# A nanobody against TolA

A leucine on a loop of TolA, a protein from Xanthomonadaceae, lay among three aromatic side chains and an alanine of the starting nanobody. The site also offered a methionine, a glutamate and two arginines. All structures and effects here were predicted by computation, and real binding may differ.

Target sequence, possibly a single domain: MTAAAATAQPTAGQGGTNTDLSAKYAAAIQQKVLAQWVRPPSVPPGQKCSINIRQLPGGTVMEAKVAPGCPYDEAGQRSIEAAVLSAQPLPYRGFESVFQRNLTFVFTPQD

Starting nanobody: QVQLVESGGGSVQAGGSLRLSCAASGVTISTLVLGWFRQAPGKQREFVAAITPSGGKTYYADSVKGRFTITRDNAKNTMYLQMDSLKPEDTAVYYCNAWDKYSNDPDYDYWGQGTQVTVSS

Modelled complex:
Amino acid sequence: MTAAAATAQPTAGQGGTNTDLSAKYAAAIQQKVLAQWVRPPSVPPGQKCSINIRQLPGGTVMEAKVAPGCPYDEAGQRSIEAAVLSAQPLPYRGFESVFQRNLTFVFTPQD
Amino acid sequence: QVQLVESGGGSVQAGGSLRLSCAASGVTISTLVLGWFRQAPGKQREFVAAITPSGGKTYYADSVKGRFTITRDNAKNTMYLQMDSLKPEDTAVYYCNAWDKYSNDPDYDYWGQGTQVTVSS
């Protein structure tokens, strides 16, 4: 099983008591997205790729686009975009106070 | 000063229809994502519908798909929510919302004051 790390950035100016919940939110998104990811053989271990996610409250994804500078080939980039889209709705219930309309998610596959 | 003002709320029997309007001033909505949210008594505010600025792509909560239609009229700086086949569970205060697709900055996330919709059986 390929492990990948993902980071969600919280909205600036959200209450300071939500640091634990923000970490749980990021982890819940990571778990759901990685469960959908069919990693191509061309994606090497240790190579990071960022994906920008635009979402609605409730977790529906409007857009999932690989950020510039991603080292993955076309198959790798499509696979992570597909994983995010297949993971919708992204986790939302219980995370409303740390929800972000715009996320950056970083894939770091380990093998 | 940016202002979003909802109108068109009211009371209606189950199965009926209402059309909500959200008129914007102090901001041009043509570049913004527009949305409707609702809050029933004792519940958290929930997403209802959204429409993107370009292409007019629409999104709906599962509970309203096929019954509600969101539209925008950029020339009138106004958005609408047509609500058909209304159910008692649609009873809530409805809020319009406009935000910049690419920003998390709360200064560009605008909210109306809300309009009450009551659906009786």

Residues are numbered sequentially along each chain, without an antibody scheme. Each design was made from, and compared with, the best so far, called the working design.

## CDR3 and the charged side of the site

In K101Y+Y102P, both original binder residues lay against target Arg54, and Lys101 also made a salt bridge with target Glu63 and a backbone hydrogen bond to target Asn102. The design was computed to be unfavorable. No reliable pose emerged, perhaps because proline restricted the CDR3 backbone.

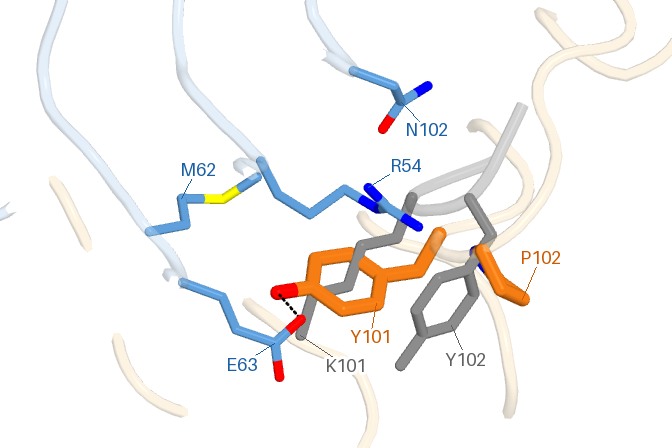
K101Y+Y102P near target Arg54, Met62, Glu63 and Asn102, with old side chains gray, new ones orange and target residues blue. Throughout, dashed lines are the polar contacts of just the one model drawn; the text goes by what most predictions agree on, which may be fewer bonds.

W99E+Y102D replaced the binder's Trp99, which touched target Leu56 and Arg101, and Tyr102, beside target Arg54. This pair was computed to be strongly unfavorable, and its placement was uncertain. Nearby arginines were apparently not enough to accommodate two acids in place of aromatic rings.

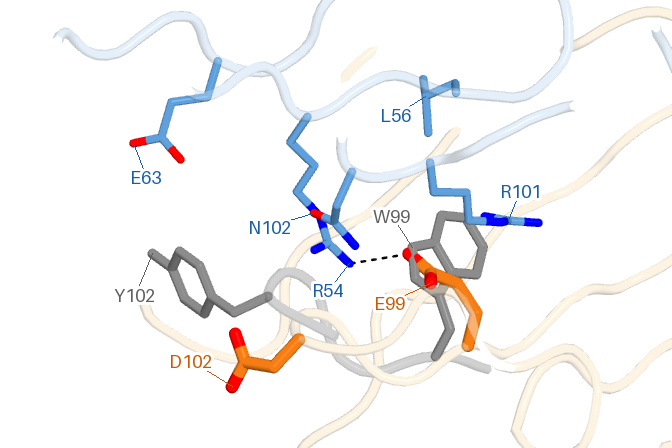
W99E+Y102D with target Arg54, Leu56 and Arg101.

Y102M+N104D changed the same tyrosine along with binder Asn104, which hydrogen-bonded to both the side chain and backbone of target Asn102. The result was computed to be very unfavorable. The new contacts were unclear, but aspartate lacks the amide hydrogens that asparagine may have been donating.

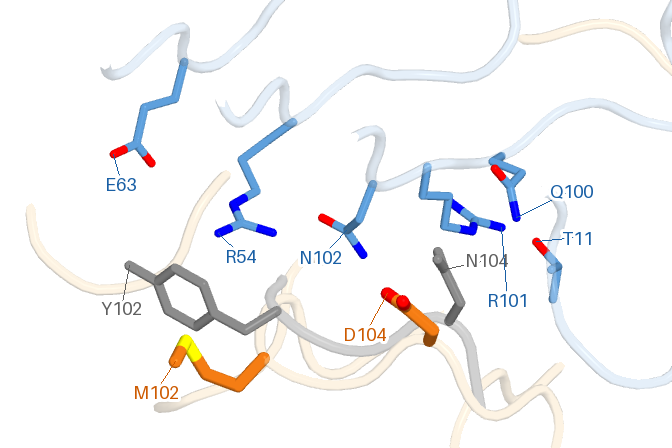
Y102M+N104D laid onto the earlier pose, near target Arg54 and Asn102.

Before A50S+S103A, binder Ala50 rested on target Leu56, and the backbone of binder Ser103 bonded to target Asn102. The substitutions were computed to be strongly unfavorable, leaving no dependable pose. Alanine can still make backbone bonds, so a hydroxyl beside the nonpolar leucine was a plausible, though unisolated, cause.

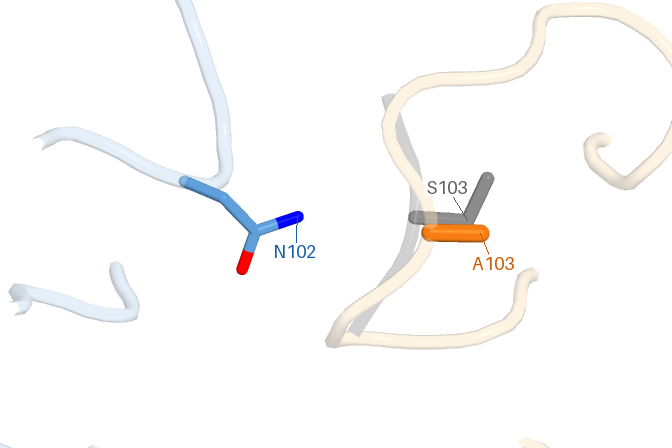
S103A laid onto the earlier pose, beside target Asn102.

N97E+N104H replaced two binder amides, Asn97 hydrogen-bonded to target Arg101 and Asn104 to target Asn102. It was computed to be unfavorable by a wide margin, and the binder could not be placed reliably. Glutamate could in principle pair with arginine, but the larger side chains may not have fitted.

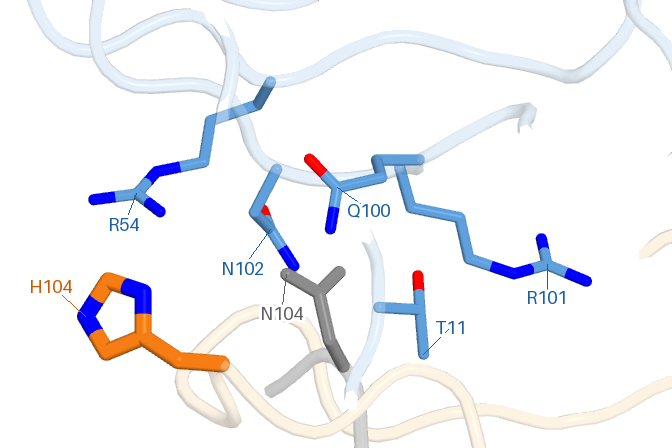
N104H laid onto the earlier pose, near target Gln100, Arg101 and Asn102.

## Around target Met62 and the arginines

Y59L+D109V removed binder Tyr59, which covered target Leu56, Thr60 and Met62, and Asp109, which formed a salt bridge with target Arg101. The design was computed to be strongly unfavorable. Its pose was unresolved, so the cost could have come from altered packing, a nonpolar valine beside arginine, or both.

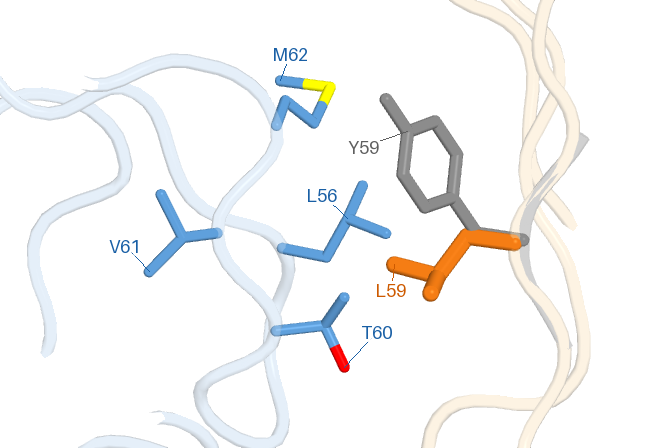
Y59L laid onto the earlier pose, with target Leu56, Thr60 and Met62.

K101Y+D109N altered both of the binder's salt bridges, from Lys101 to target Glu63 and from Asp109 to target Arg101. It was computed to be favorable and became the working design. Tyr101 lay against target Arg54, Met62 and Glu63 and hydrogen-bonded to the glutamate, while Asn109 only grazed target Arg101. Binder Asn104 gained contact with target Gln100, and binder Tyr102 eased off target Arg54. The ring probably added packing while preserving a polar link, although neither substitution was tested alone.

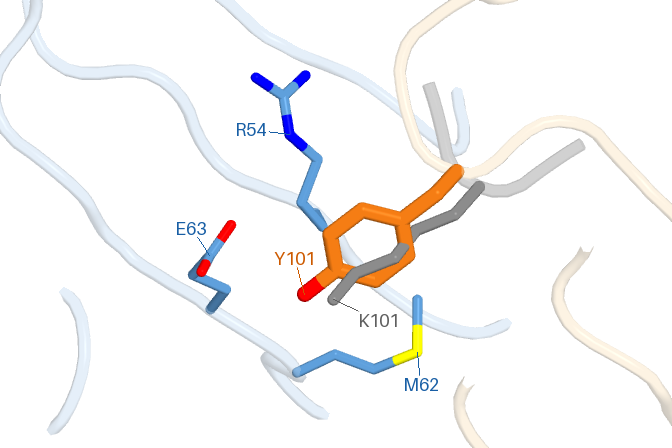
K101Y with target Arg54, Met62 and Glu63.

Y102I+N104S changed binder Tyr102, now just brushing target Arg54 and Asn102, and Asn104, hydrogen-bonded to target Gln100 and Asn102. The pair was computed to be very unfavorable, with no trustworthy pose. Serine may have been too short to reproduce the amide's bonds.

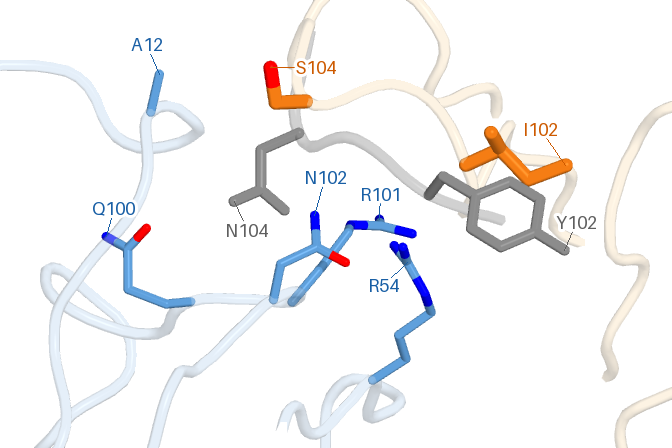
Y102I+N104S near target Arg54, Gln100 and Asn102.

In Y108S+N109D, the binder gave up Tyr108, which had no consistent target contact, and Asn109, at the edge of target Arg101. This was computed to be unfavorable. Ser108 made no steady contact either, while Asp109 restored the salt bridge. Binder Tyr101 gained backbone bonds but lost packing against target Glu63, and binder Tyr59 and Asn104 also lost contacts. The salt bridge apparently did not compensate for these shifts.

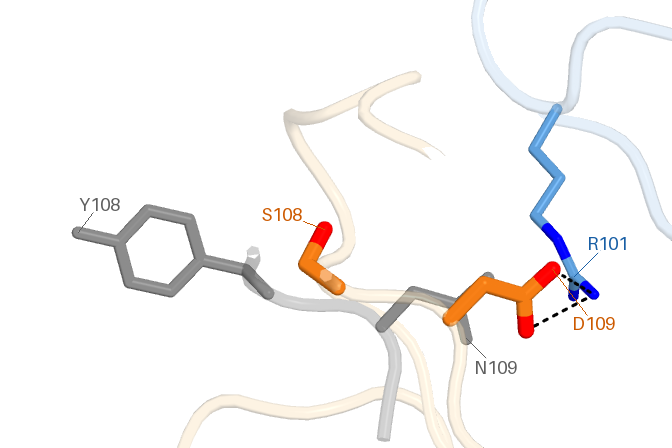
Y108S+N109D with target Arg101.

Y101F+S103D involved binder Tyr101, hydrogen-bonded to target Glu63, and Ser103, backbone-bonded to target Asn102. The outcome was computed to be strongly unfavorable, and no clear pose was found. Losing the tyrosine hydroxyl or adding a charge to the loop could each have contributed.

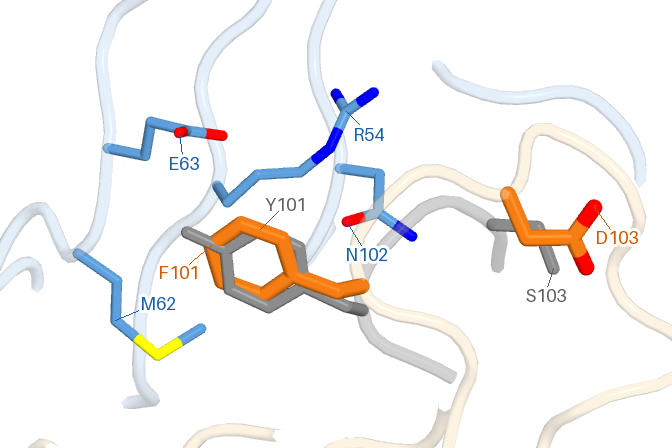
Y101F+S103D near target Arg54, Glu63 and Asn102.

## The surface around target Leu56

Y59L+Y102Q replaced binder Tyr59, on target Leu56, Thr60 and Met62, and Tyr102, lightly touching target Arg54 and Asn102. It was computed to be very unfavorable. With the pose uncertain, contacts could not explain the result, although Tyr102 may have helped to shape CDR3.

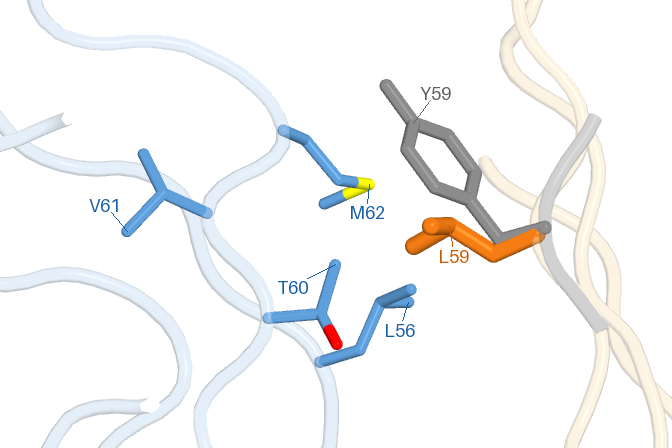
Y59L laid onto the earlier pose, near target Leu56, Thr60 and Met62.

With W99Y+Y101Q, the binder exchanged Trp99, against target Leu56 and Arg101, and Tyr101, against target Arg54, Met62 and Glu63. The change was computed to be strongly unfavorable and gave no reliable placement. Glutamine can hydrogen-bond, but probably could not replace the ring's broad packing surface.

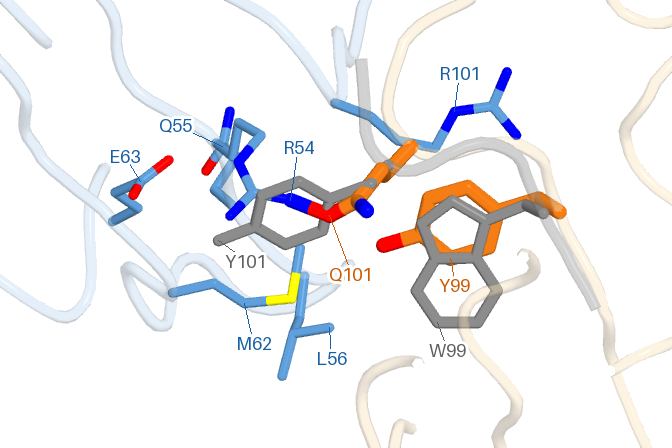
W99Y+Y101Q with target Arg54, Leu56, Glu63 and Arg101.

Y59I+W99G changed two binder rings resting on target Leu56: Tyr59, which also touched target Thr60 and Met62, and Trp99, which also touched target Arg101. The design was computed to be strongly favorable and became the working design. Ile59 lay against target Met62, and Gly99 scarcely reached target Arg101. Binder Val33, Phe47 and Ala50 gained contacts with target Leu56, Thr60 and Met62, respectively, although binder Tyr101 lost its packing against target Glu63. Removing bulk probably let neighboring residues settle closer, with the credit belonging to the pair.

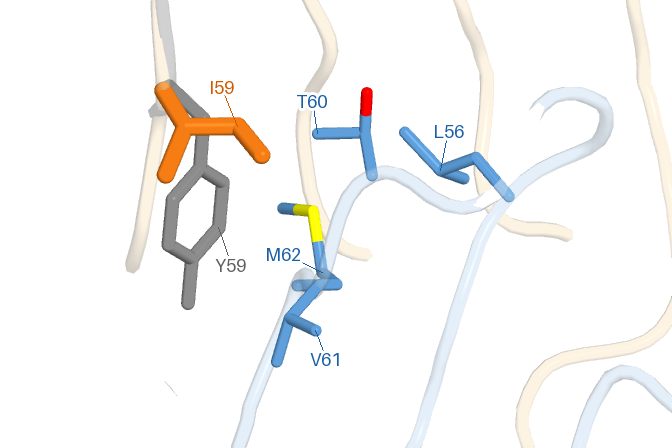
Y59I near target Leu56, Thr60 and Met62, with the old binder laid onto the new pose.

Y101A+S103A shortened binder Tyr101, which contacted target Arg54, Met62, Glu63 and Asn102, and Ser103, backbone-bonded to that asparagine. It was computed to be unfavorable by a large margin. Ala101 kept only a backbone bond to target Arg54, and binder Val33 shifted from target Leu56 to Met62. Because Ala103 preserved its bond, the missing tyrosine was the likelier cause.

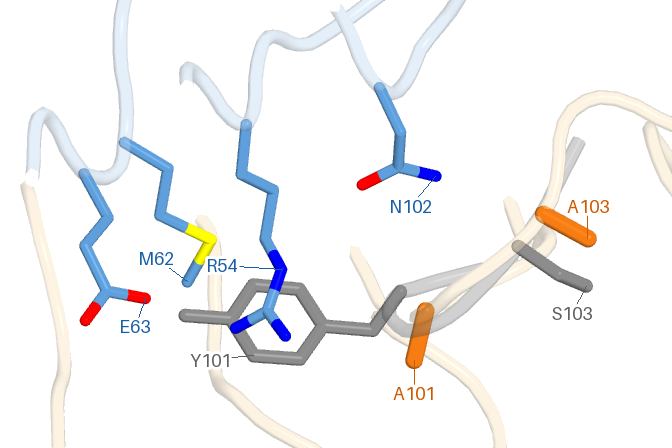
Y101A+S103A with target Arg54, Met62, Glu63 and Asn102.

G99W+Y108G altered binder Gly99 and Tyr108, both in marginal contact with target Arg101. These substitutions were computed to be very unfavorable, and the pose became uncertain. Tryptophan may have obstructed the closer fit, or glycine at 108 may have loosened the loop.

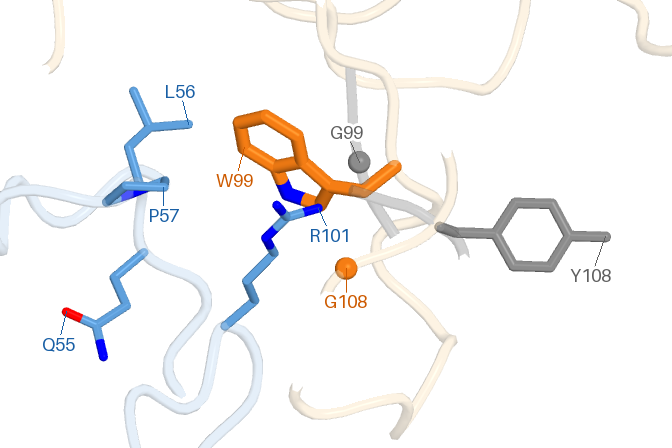
G99W+Y108G near target Leu56, Pro57 and Arg101.

## CDR2 and CDR3 along the target strands

T31S+I59Y changed binder Thr31, which had no persistent target contact, and Ile59, against target Met62. The design was computed to be unfavorable. Ser31 made no steady contact and Tyr59 still reached the methionine, but binder Ala50 and Thr52 lost it, and binder Val33 moved onto it from target Leu56. The larger ring probably held its neighbors away.

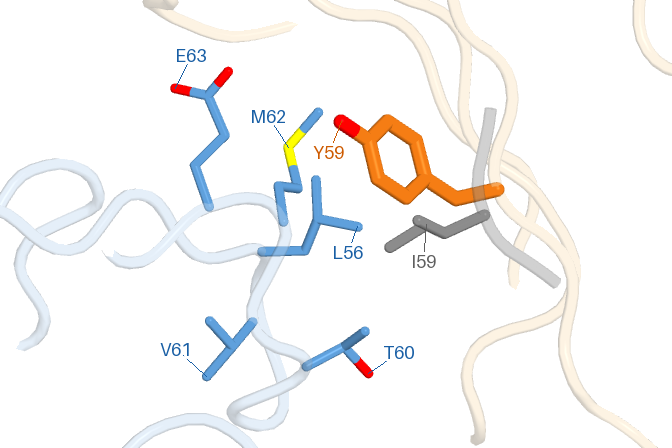
I59Y with target Leu56, Thr60 and Met62.

K57E+N104D replaced binder Lys57, bonded to the backbone of target Met62, and Asn104, bonded to target Gln100 and the backbone of target Arg101 and Asn102. It was computed to be strongly unfavorable, with no dependable pose. Both substitutions swapped hydrogen-bond donors for carboxylates, which would likely suit backbone carbonyls poorly.

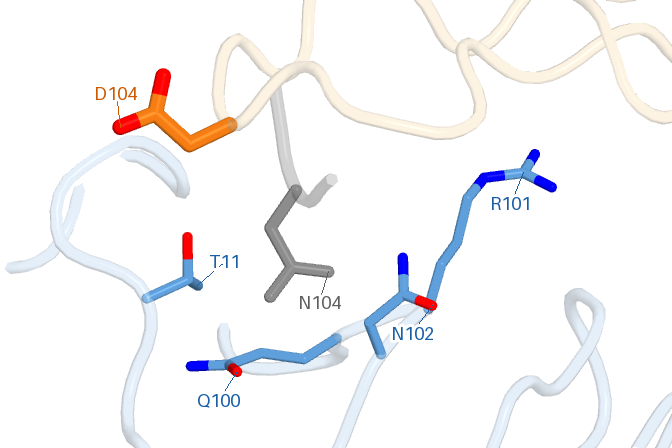
N104D laid onto the earlier pose, near target Gln100, Arg101 and Asn102.

Y101K+N109D returned the starting residues in place of binder Tyr101, on target Arg54, Met62 and Glu63, and Asn109, now hydrogen-bonded to target Arg101. The reversal was computed to be very unfavorable. Asp109 regained its salt bridge, but Lys101 engaged neither target Met62 nor Glu63, and binder Ala50 and Thr52 also left the methionine. Packing seemed to matter more here than charge pairing.

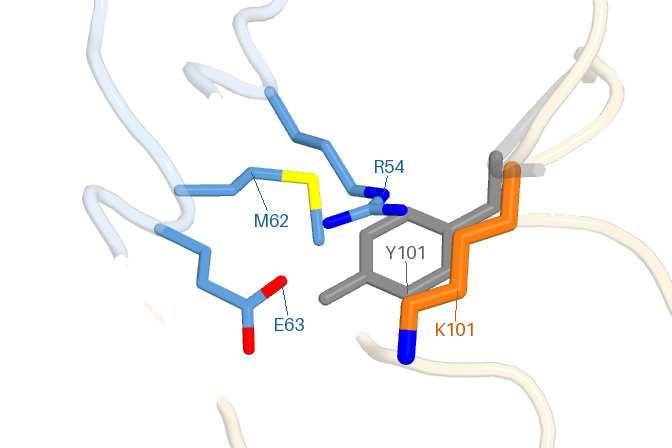
Y101K with target Arg54, Met62 and Glu63.

## The whole interface

The best design carried Y59I+W99G+K101Y+D109N. It was computed to be far more favorable than the start, with a confidently predicted interface.

Final sequence: QVQLVESGGGSVQAGGSLRLSCAASGVTISTLVLGWFRQAPGKQREFVAAITPSGGKTIYADSVKGRFTITRDNAKNTMYLQMDSLKPEDTAVYYCNAGDYYSNDPDYNYWGQGTQVTVSS

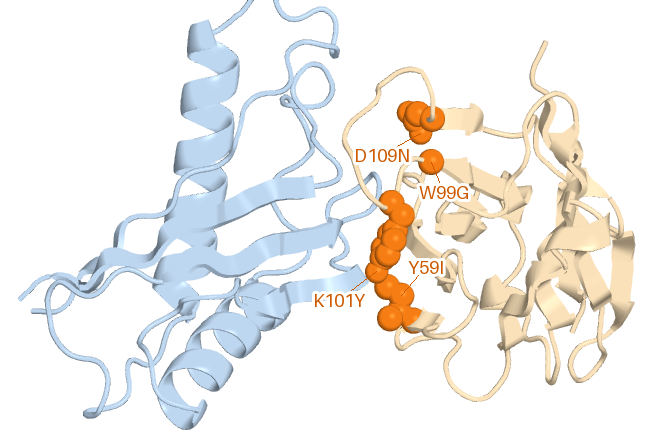
The final complex, with the target pale blue, the binder pale orange and side chains differing from the start as orange spheres.

The predictions favored a close, largely nonpolar cover over target Leu56 and Met62, supplied by binder Val33, Phe47, Ala50, Thr52 and Ile59, with framework Phe37 and Trp111 against target Pro57. Isoleucine at binder position 59 together with glycine at 99 was preferred to the original rings. Both designs with leucine at 59 fared poorly, though each had another substitution.

In CDR3, they favored tyrosine at 101, able to pack against target Arg54 and Met62 while bonding to target Glu63. Neutral amides suited the polar contacts, with binder Asn97 and Asn109 facing target Arg101 and binder Asn104 along target Gln100 to Asn102. Binder Lys57 and Ser103 added hydrogen bonds involving the backbone.

The predictions argued against adding acids merely because the target displayed arginines. Every design that replaced binder Tyr102, Ser103 or Asn104 was also computed to be unfavorable, so that stretch seemed best preserved, although paired substitutions left each residue's share uncertain.